User: This site poses a mixed chemical problem. Greasy and aromatic side chains lie on helices, but acidic groups and a few basic ones surround them, so a binder has to bury nonpolar surface and answer charge at the same time. The target is a DUF1871 family protein from Streptomyces sp. TRM68367, and the binder is a nanobody. Here are the two sequences, each numbered sequentially along its chain.

Target: MQPVDVHSNLRFLLNEWDPVGVADTVQDEYDCLIDPLLTRLRAGAGRAAIGEFLGSELEDHFALDPQPQEVDQLADRLVAWWSTIGAA

Starting design: QVQLQESGGGLVQAGGSLRLSCAASGNTDSIRSYGWYRQAPGKEREFVAGIVRGITYYADSVKGRFTISRDNAKNTVYLQMNSLKPEDTAVYYCAAWPRFSSDYYWGQGTQVTVSS

In silico complex, binder last:
């Protein structure tokens, strides 16, 4: 099992997404999402499951009103990313 | 549509430096972020560096040695690679992610070979 630095990559993707709007000043705001997302991706979760998790976290953890388009876009990006790095 | 073209690869001795360029053309106004990835033969493609709105991100293996930067006027992103090691040998790919798309755009890659 060769570690690919997926944590750094996922942190980059989450801060690109930045639904709270703080990535210019804080780069660890979404780090709590990294391990739960990796667990799901390693278990073979698809777009729908990833999107459900993201929407739930925006509402429950970050107290935001989840925008379906932004949630679905990141979910698609994460599934595509996971496939591209050969971890799927 | 966005097209990405990498350049600047080549053969270099360990300890040396190279600067890679990734020129973007097409509908580049929509590009939100750029990244550099690399893939050695028989290995998975791995993250090297990313940039979004001036904030830079690096894989642990390249921190302090590589610098990603962007020239908005030229629609070009760079990877300055210093203190190169043989383990940095790979094909380096540029990636771009448009603001309103789930699709990544990838370049064709540029070979970097670091000899000991």
């Amino acid at each position: 099992m060769q570690p690919v630095d997926v944590h750094s990559n996922l942190r980059f993707l989450l801060n690109e997404w930045d639904p709270v709007g703080v990535a210019d000043t804080v780069q660890d705001e979404y780090d709590c999402l990294i391990d739960p997302l990796l667990t799901r991706l390693r278990a073979g979760a698809g777009r729908a499951a990833i999107g459900e998790f993201l929407g739930s976290e925006l509402e429950d953890h970050f107290a935001l009103d989840p925008q379906p388009q932004e949630v679905d876009q990141l979910a698609d990006r994460l599934v595509a990313w996971w496939s591209t790095i050969g971890a799927a | 549509q966005v097209q990405l073209q990498e350049s600047g690869g080549g053969l270099v001795q360990a300890g040396g430096s190279l600067r890679l360029s990734c020129a973007a053309s097409g509908n580049t106004d929509s590009i939100r972020s750029y990244g550099w990835y690399r893939q050695a033969p028989g290995k998975e493609r791995e993250f090297v560096a990313g940039i979004v709105r001036g904030i830079t991100y690096y894989a642990d293996s390249v921190k302090g040695r590589f610098t990603i930067s962007r020239d908005n006027a030229k629609n070009t992103v760079y990877l300055q690679m210093n203190s190169l090691k043989p383990e940095d040998t790979a094909v380096y790919y540029c990636a771009a992610w448009p603001r309103f798309s789930s699709d990544y755009y990838w370049g064709q890659g540029t070979q970097v070979t670091v000899s000991s």

How does the starting design meet the site, and how is each change judged?

Expert: Nothing here is measured in a lab: the structures are computed, and each effect is called from how well a structure prediction model rates the interface.

In the starting model, the binder's second CDR loop supplies charge and an aromatic ring. R53 forms salt bridges with target D18 and D24, while Y57 lies against target R11, F12, N15 and Q27. In the first CDR loop, S33 sits against target F12 and E16 and hydrogen-bonds to E16. In the third, W97 covers target L13, E16 and R77, Y104 covers target W81, and the backbones of P98 and S101 hydrogen-bond to target R77. The framework helps too: F47 reaches target S8, N9 and F12.

User: Start with the second CDR loop. What happens to the G50S/R53S mutant?

Expert: It is far less likely to bind, by the model, so the starting design remains the best design so far. G50 has only a slight contact with target F12, whereas R53 holds the salt bridges to D18 and D24. The model finds no placement of this mutant that it trusts, so there are no new contacts to read. Serine has no charge to offer those two acids, which is a likely part of the loss, though G50S could contribute as well.

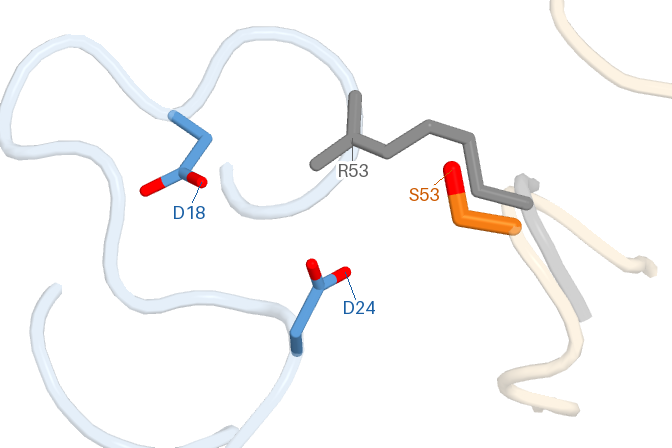
R53S in close-up with target residues D18 and D24; the old side chain is gray, the new one orange and the target blue. Throughout, dashed lines are the polar contacts of just the one model drawn; the text goes by what most predictions agree on, which may be fewer bonds.

User: What if position 53 keeps a longer polar side chain? Take R53Q/Y57L, both in the same loop.

Expert: This mutant is also far less likely to bind, by the model, and neither substitution is kept. Glutamine can hydrogen-bond but carries no positive charge for target D18 and D24. Leucine replaces the ring that Y57 lays across R11, F12, N15 and Q27. Again the model gives no dependable pose. Losing the charge is a plausible reason, but the pair cannot show how much each substitution costs.

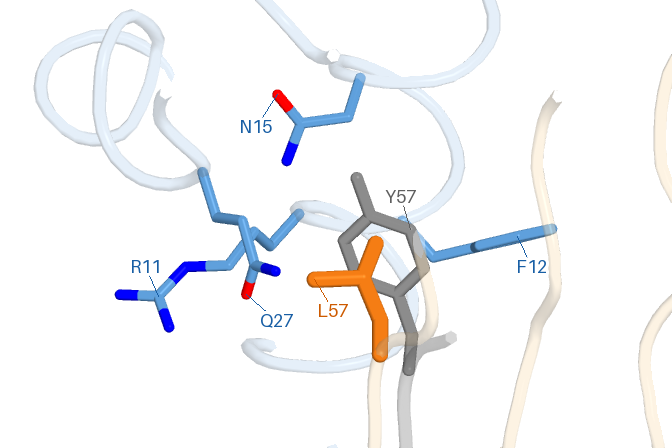
Y57L in close-up with target residues R11, F12, N15 and Q27.

User: Now a wider set: S33N in the first CDR loop, with R99G, F100I and Y104R in the third.

Expert: The model rates this mutant far less likely to bind, and the best design so far is unchanged. S33 touches target F12 and E16, and Y104 covers W81. R99 and F100 matter less by contact: R99 only grazes Q73 and R77, and F100 grazes Q73. With no reliable pose for the mutant, the replacements' contacts are unknown. Y104R swaps an aromatic ring for a charged chain beside W81, which may hurt, but four substitutions at once leave the blame shared.

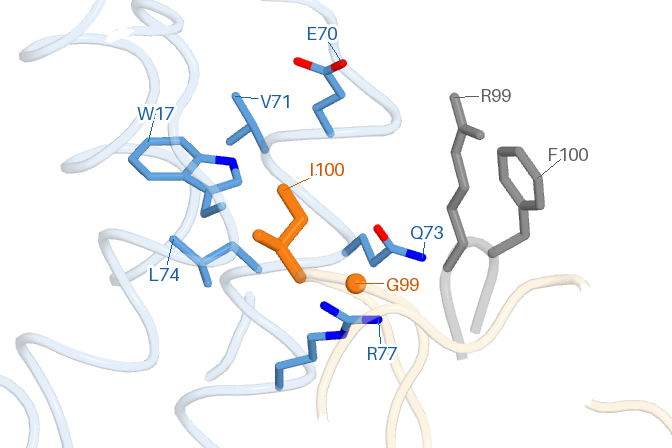
F100I and R99G laid onto the earlier design's pose, with target residues W17, E70, V71, Q73, L74 and R77.

User: And S33Q/F100L, one substitution in the first CDR loop and one in the third?

Expert: A large drop again: the mutant is much less likely to bind, by the model, and is not carried forward. S33 is a small residue in contact with target F12 and E16, while F100 has only a faint contact with Q73. No trustworthy arrangement comes out for the mutant. Glutamine is much bulkier than serine, so crowding at position 33 is a reasonable inference, with F100L as a possible second cause.

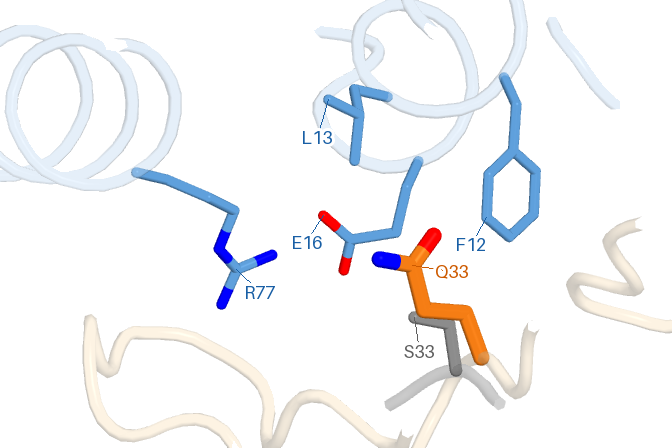
S33Q in close-up with target residues F12, L13, E16 and R77.

User: Consider V52T and I55A in the second CDR loop, together with R99Y and Y104H in the third.

Expert: By the model, this mutant is far less likely to bind, so all four substitutions are dropped. V52 rests on target F12 and E16, I55 on Q27, and Y104 on W81; R99 makes only light contact with Q73 and R77. The mutant's own interface cannot be read with confidence. V52T and I55A both remove nonpolar surface, which could weaken the loop's hold, but the contacts cannot separate the four effects.

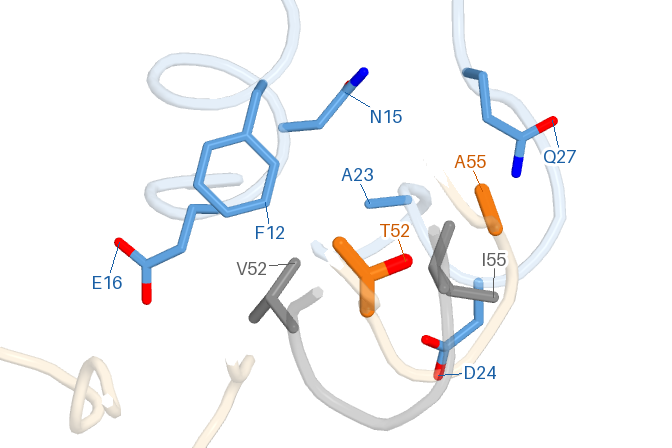
I55A and V52T in close-up with target residues F12, N15, E16, A23, D24 and Q27.

User: What about I51Y/F100P, again split between the second and third CDR loops?

Expert: It is less likely to bind, by the model, and the best design so far stands. The old contacts are slight on both sides: I51 brushes target F12, and F100 brushes Q73. They do not explain the drop, and the mutant has no confident pose to compare. Proline restricts the backbone, so F100P may disturb the shape of the third loop, but I51Y also adds bulk and could be responsible.

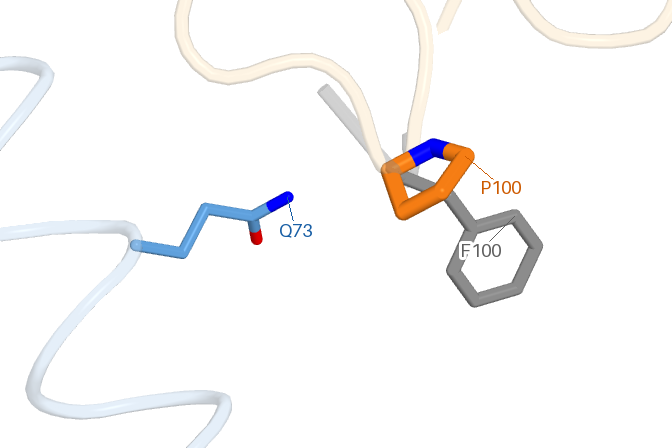
F100P laid onto the earlier design's pose, with target residue Q73.

User: G50S comes up again, this time with A59G. Both are in the second CDR loop.

Expert: The G50S/A59G mutant is far less likely to bind, by the model, and is set aside. A59 lies against target D5, and G50 has its slight contact with F12. Glycine removes the small side chain that meets D5 and makes the backbone more flexible, a possible cause. Yet G50S is also present in the much weaker G50S/R53S mutant, so it remains a suspect, and no firm pose exists to settle the matter.

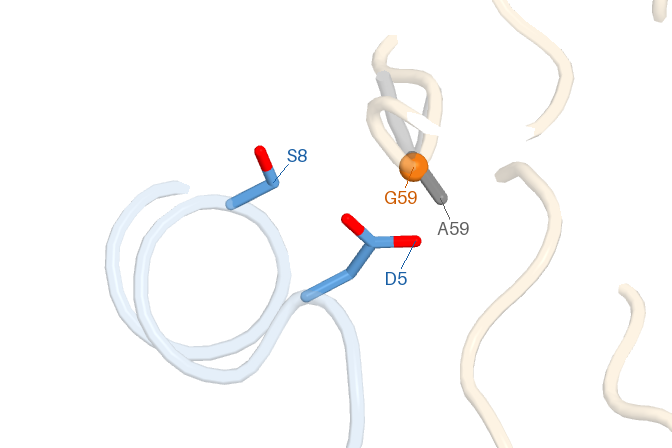
A59G in close-up with target residues D5 and S8.

User: Next, two acids in the third CDR loop: S101D/Y104D.

Expert: The model makes this mutant less likely to bind, and neither acid is kept. The backbone of S101 hydrogen-bonds to target R77, and Y104 covers W81. How the acids sit is not predicted with confidence. Y104D trades a ring for a short charged group next to an aromatic residue, a poor match in general terms. That is an inference, since S101D changes alongside it.

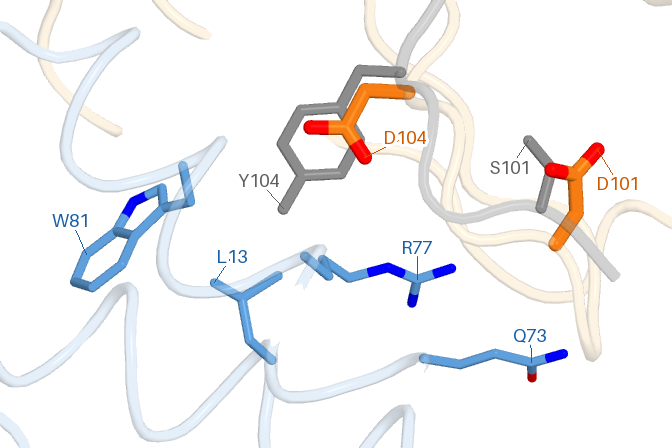
Y104D and S101D in close-up with target residues L13, Q73, R77 and W81.

User: Staying in that loop, how does S102P/D103N fare?

Expert: This mutant is more likely to bind, by the model, and becomes the best design so far, with P102 and N103 carried forward. The contacts hardly account for it. S102 rests on target D76 and P102 does the same, while position 103 has no steady target contact before or after. Proline may help by stiffening the loop, but D103N could matter just as much.

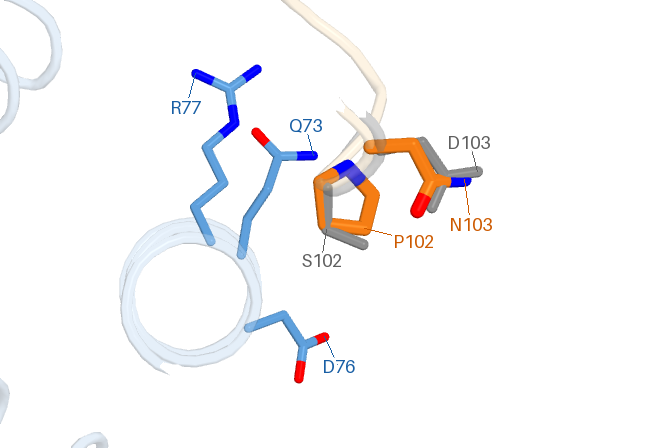
S102P and D103N in close-up with target residues Q73, D76 and R77.

User: On that new background, what does I55N/W97L do? Position 55 is in the second CDR loop, 97 in the third.

Expert: It is more likely to bind, by the model, so N55 and L97 are kept. I55 lies against target D24 and Q27; N55 instead hydrogen-bonds to D24 and to the backbone of A23. Nearby, the backbone of T56 gains a hydrogen bond to Q27. W97 covers F12, L13 and R77, and the smaller L97 still covers F12, E16 and R77. A polar side chain suits D24 better than a greasy one, which probably helps, though W97L shares the credit.

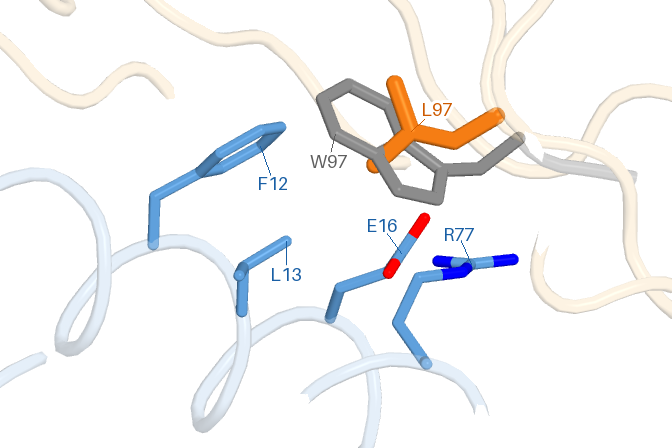
W97L in close-up with target residues F12, L13, E16 and R77.

User: Now four together: G54S in the second CDR loop, and P98V, S101D and Y104L in the third.

Expert: The model finds this mutant more likely to bind, and all four substitutions are carried forward. The backbone hydrogen bonds from positions 98 and 101 to target R77 survive, and position 54 makes no steady contact either way. L104 gives up the cover on W81 and only grazes R77. Elsewhere, binder R32 gains a salt bridge with E16 and L97 reaches L13, while S33 lets go of E16. An acid at 101 may suit nearby, positively charged R77; S101D also appears in the weaker S101D/Y104D mutant, so its benefit is not isolated.

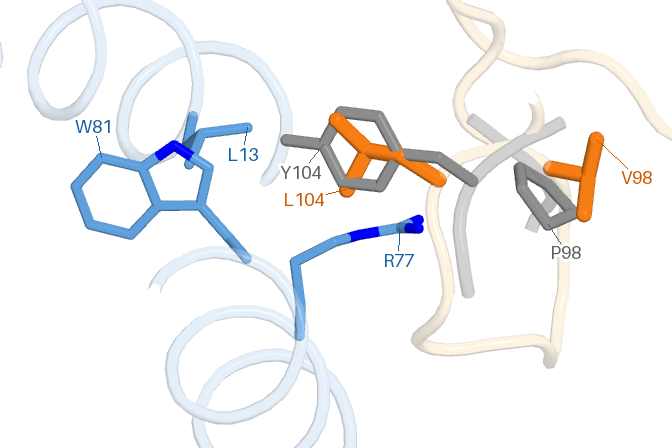
Y104L and P98V in close-up with target residues L13, R77 and W81.

User: What does a ring at 104 do now? Try Y58L/L104F, in the second and third CDR loops.

Expert: The mutant is about as likely to bind as the best design so far, by the model, and is not adopted. F104 covers target L13, R77 and W81, where L104 only grazes R77. Position 58 keeps its slight contact with S8. Against those gains, N55 loses its hydrogen bond to D24 and L97 loses L13. Gains and losses may roughly cancel.

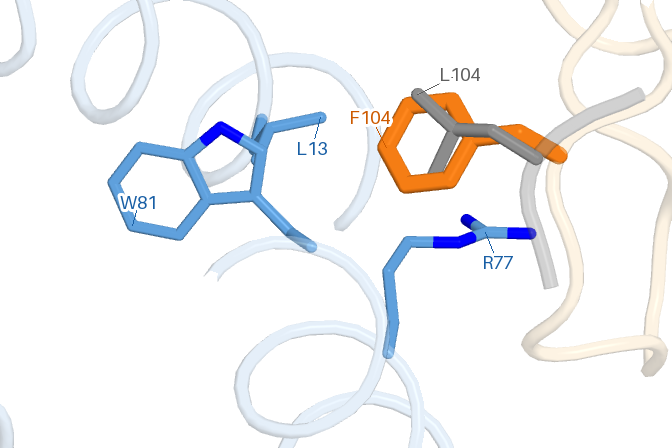
L104F in close-up with target residues L13, R77 and W81.

User: S33N returns, now paired with D101Y in the third CDR loop. How does it fare on the current background?

Expert: The mutant is far less likely to bind, by the model, and S33 and D101 stay. On its face N33 does more than S33, adding a hydrogen bond and packing to target E16 where S33 touches only F12. The backbone hydrogen bond from position 101 to R77 also persists. But N55 loses its hydrogen bond to D24, L97 loses L13, and D101Y removes a negative charge near R77. That lost charge may contribute; the contacts do not fully explain so large a drop.

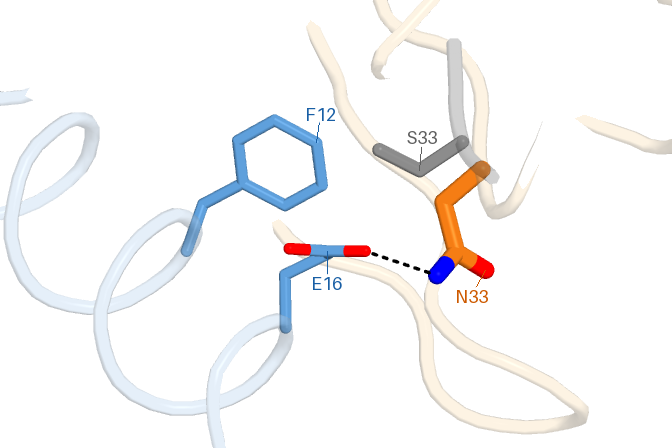
S33N in close-up with target residues F12 and E16.

User: How about R53S/P102G, in the second and third CDR loops?

Expert: Far less likely to bind, by the model, so R53 and P102 remain. R53 holds a salt bridge with target D24, and S53 only grazes that acid. P102 rests on D76 and makes a backbone hydrogen bond to R77; G102 keeps just faint contacts there. L97 also loses L13. The missing salt bridge is a likely factor, but position 102 weakens in the same mutant.

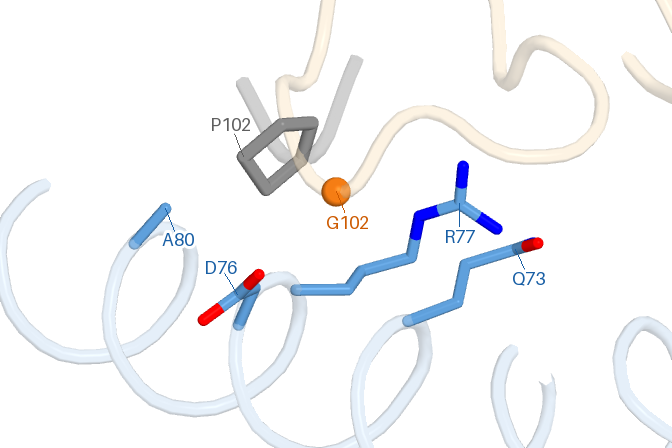
P102G in close-up with target residues Q73, D76, R77 and A80.

User: And Y57L/P102D, again across those two loops?

Expert: This one is also much less likely to bind, by the model, and is not kept. L57 still covers target R11, F12 and Q27 but loses N15. D102 keeps its backbone hydrogen bond to R77, yet now sits close to D76, another acid. Repulsion between like charges is a sensible inference, with the lost ring at 57 as a second candidate. N55 also loses its hydrogen bond to D24.

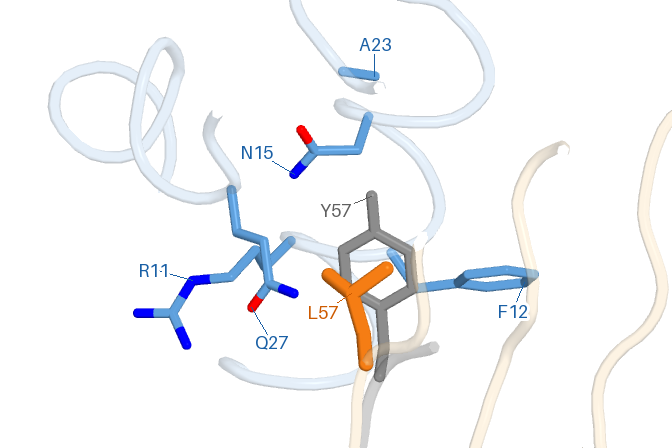
Y57L in close-up with target residues R11, F12, N15, A23 and Q27.

User: What does S33A/V98L do, in the first and third CDR loops?

Expert: It is more likely to bind, by the model, and both substitutions are carried forward. The listed contacts barely move: A33 still rests on target F12, and L98 keeps the backbone hydrogen bond to R77. Alanine is small and nonpolar, which may suit a place beside F12, but V98L could equally supply the gain.

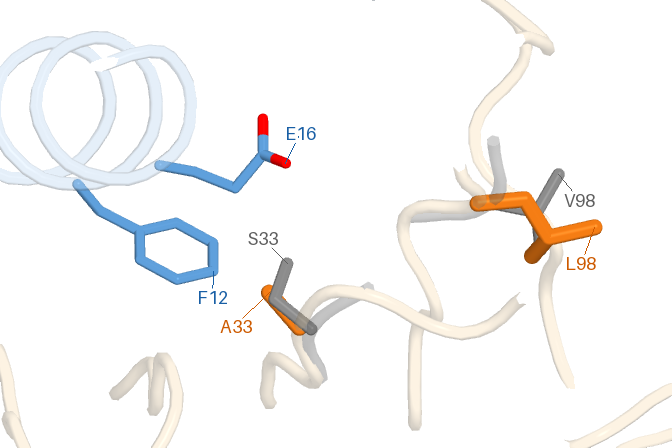
S33A and V98L in close-up with target residues F12 and E16.

User: So which design comes out on top, and what does its sequence look like?

Expert: The S33A/V98L mutant is the overall best, and by the model it is far more likely to bind than the starting design. Relative to that start it carries S33A, G54S, I55N, W97L, P98L, S101D, S102P, D103N and Y104L.

Final design: QVQLQESGGGLVQAGGSLRLSCAASGNTDSIRAYGWYRQAPGKEREFVAGIVRSNTYYADSVKGRFTISRDNAKNTVYLQMNSLKPEDTAVYYCAALLRFDPNLYWGQGTQVTVSS

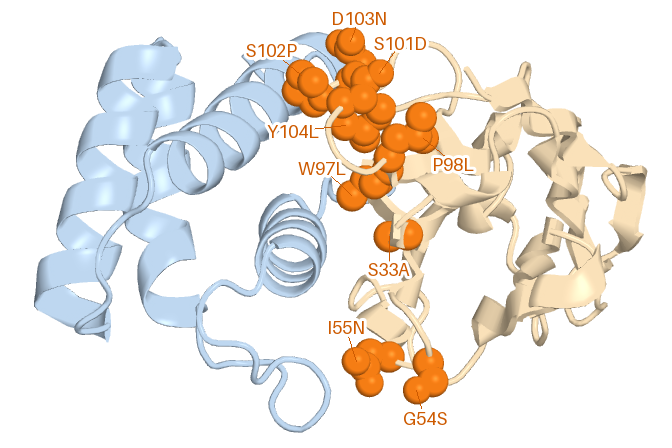
The whole final complex, target pale blue and binder pale orange, with the side chains that differ from the start as orange spheres.

User: What does this target want from a binder, then?

Expert: The predictions favor matching each patch separately. Near target D24, they favor a positive charge at 53 and a polar side chain at 55: R53 makes the salt bridge, and N55 hydrogen-bonds to D24 and the A23 backbone. Every mutant that loses R53 drops sharply, though always with a partner substitution. R32 adds a salt bridge to E16 in the final model, but no substitution tests it.

Around F12, the favored surface is mostly nonpolar or aromatic: F47, V52, Y57 and L97, with small A33 beside them. Asparagine and glutamine at 33 appear only in much weaker mutants, even where asparagine gains contacts. Y57L appears only in much weaker mutants too, so keeping the tyrosine is the cautious choice.

Along the third loop, the backbones of L98, D101 and P102 all hydrogen-bond to R77. Leucine or valine is accepted at 98, and proline is favored at 102, where glycine and aspartate accompany large drops. By W81, a nonpolar side chain at 104 looks safest: leucine is in the best design and phenylalanine comes out level, while arginine, histidine and aspartate occur only in weaker mutants.

The main things to avoid are losing the positive charge near D24, placing an acid beside D76, and putting larger polar groups at 33. Since nearly all of this comes from combined substitutions, these are leanings of the model, and whether any design really binds remains unknown.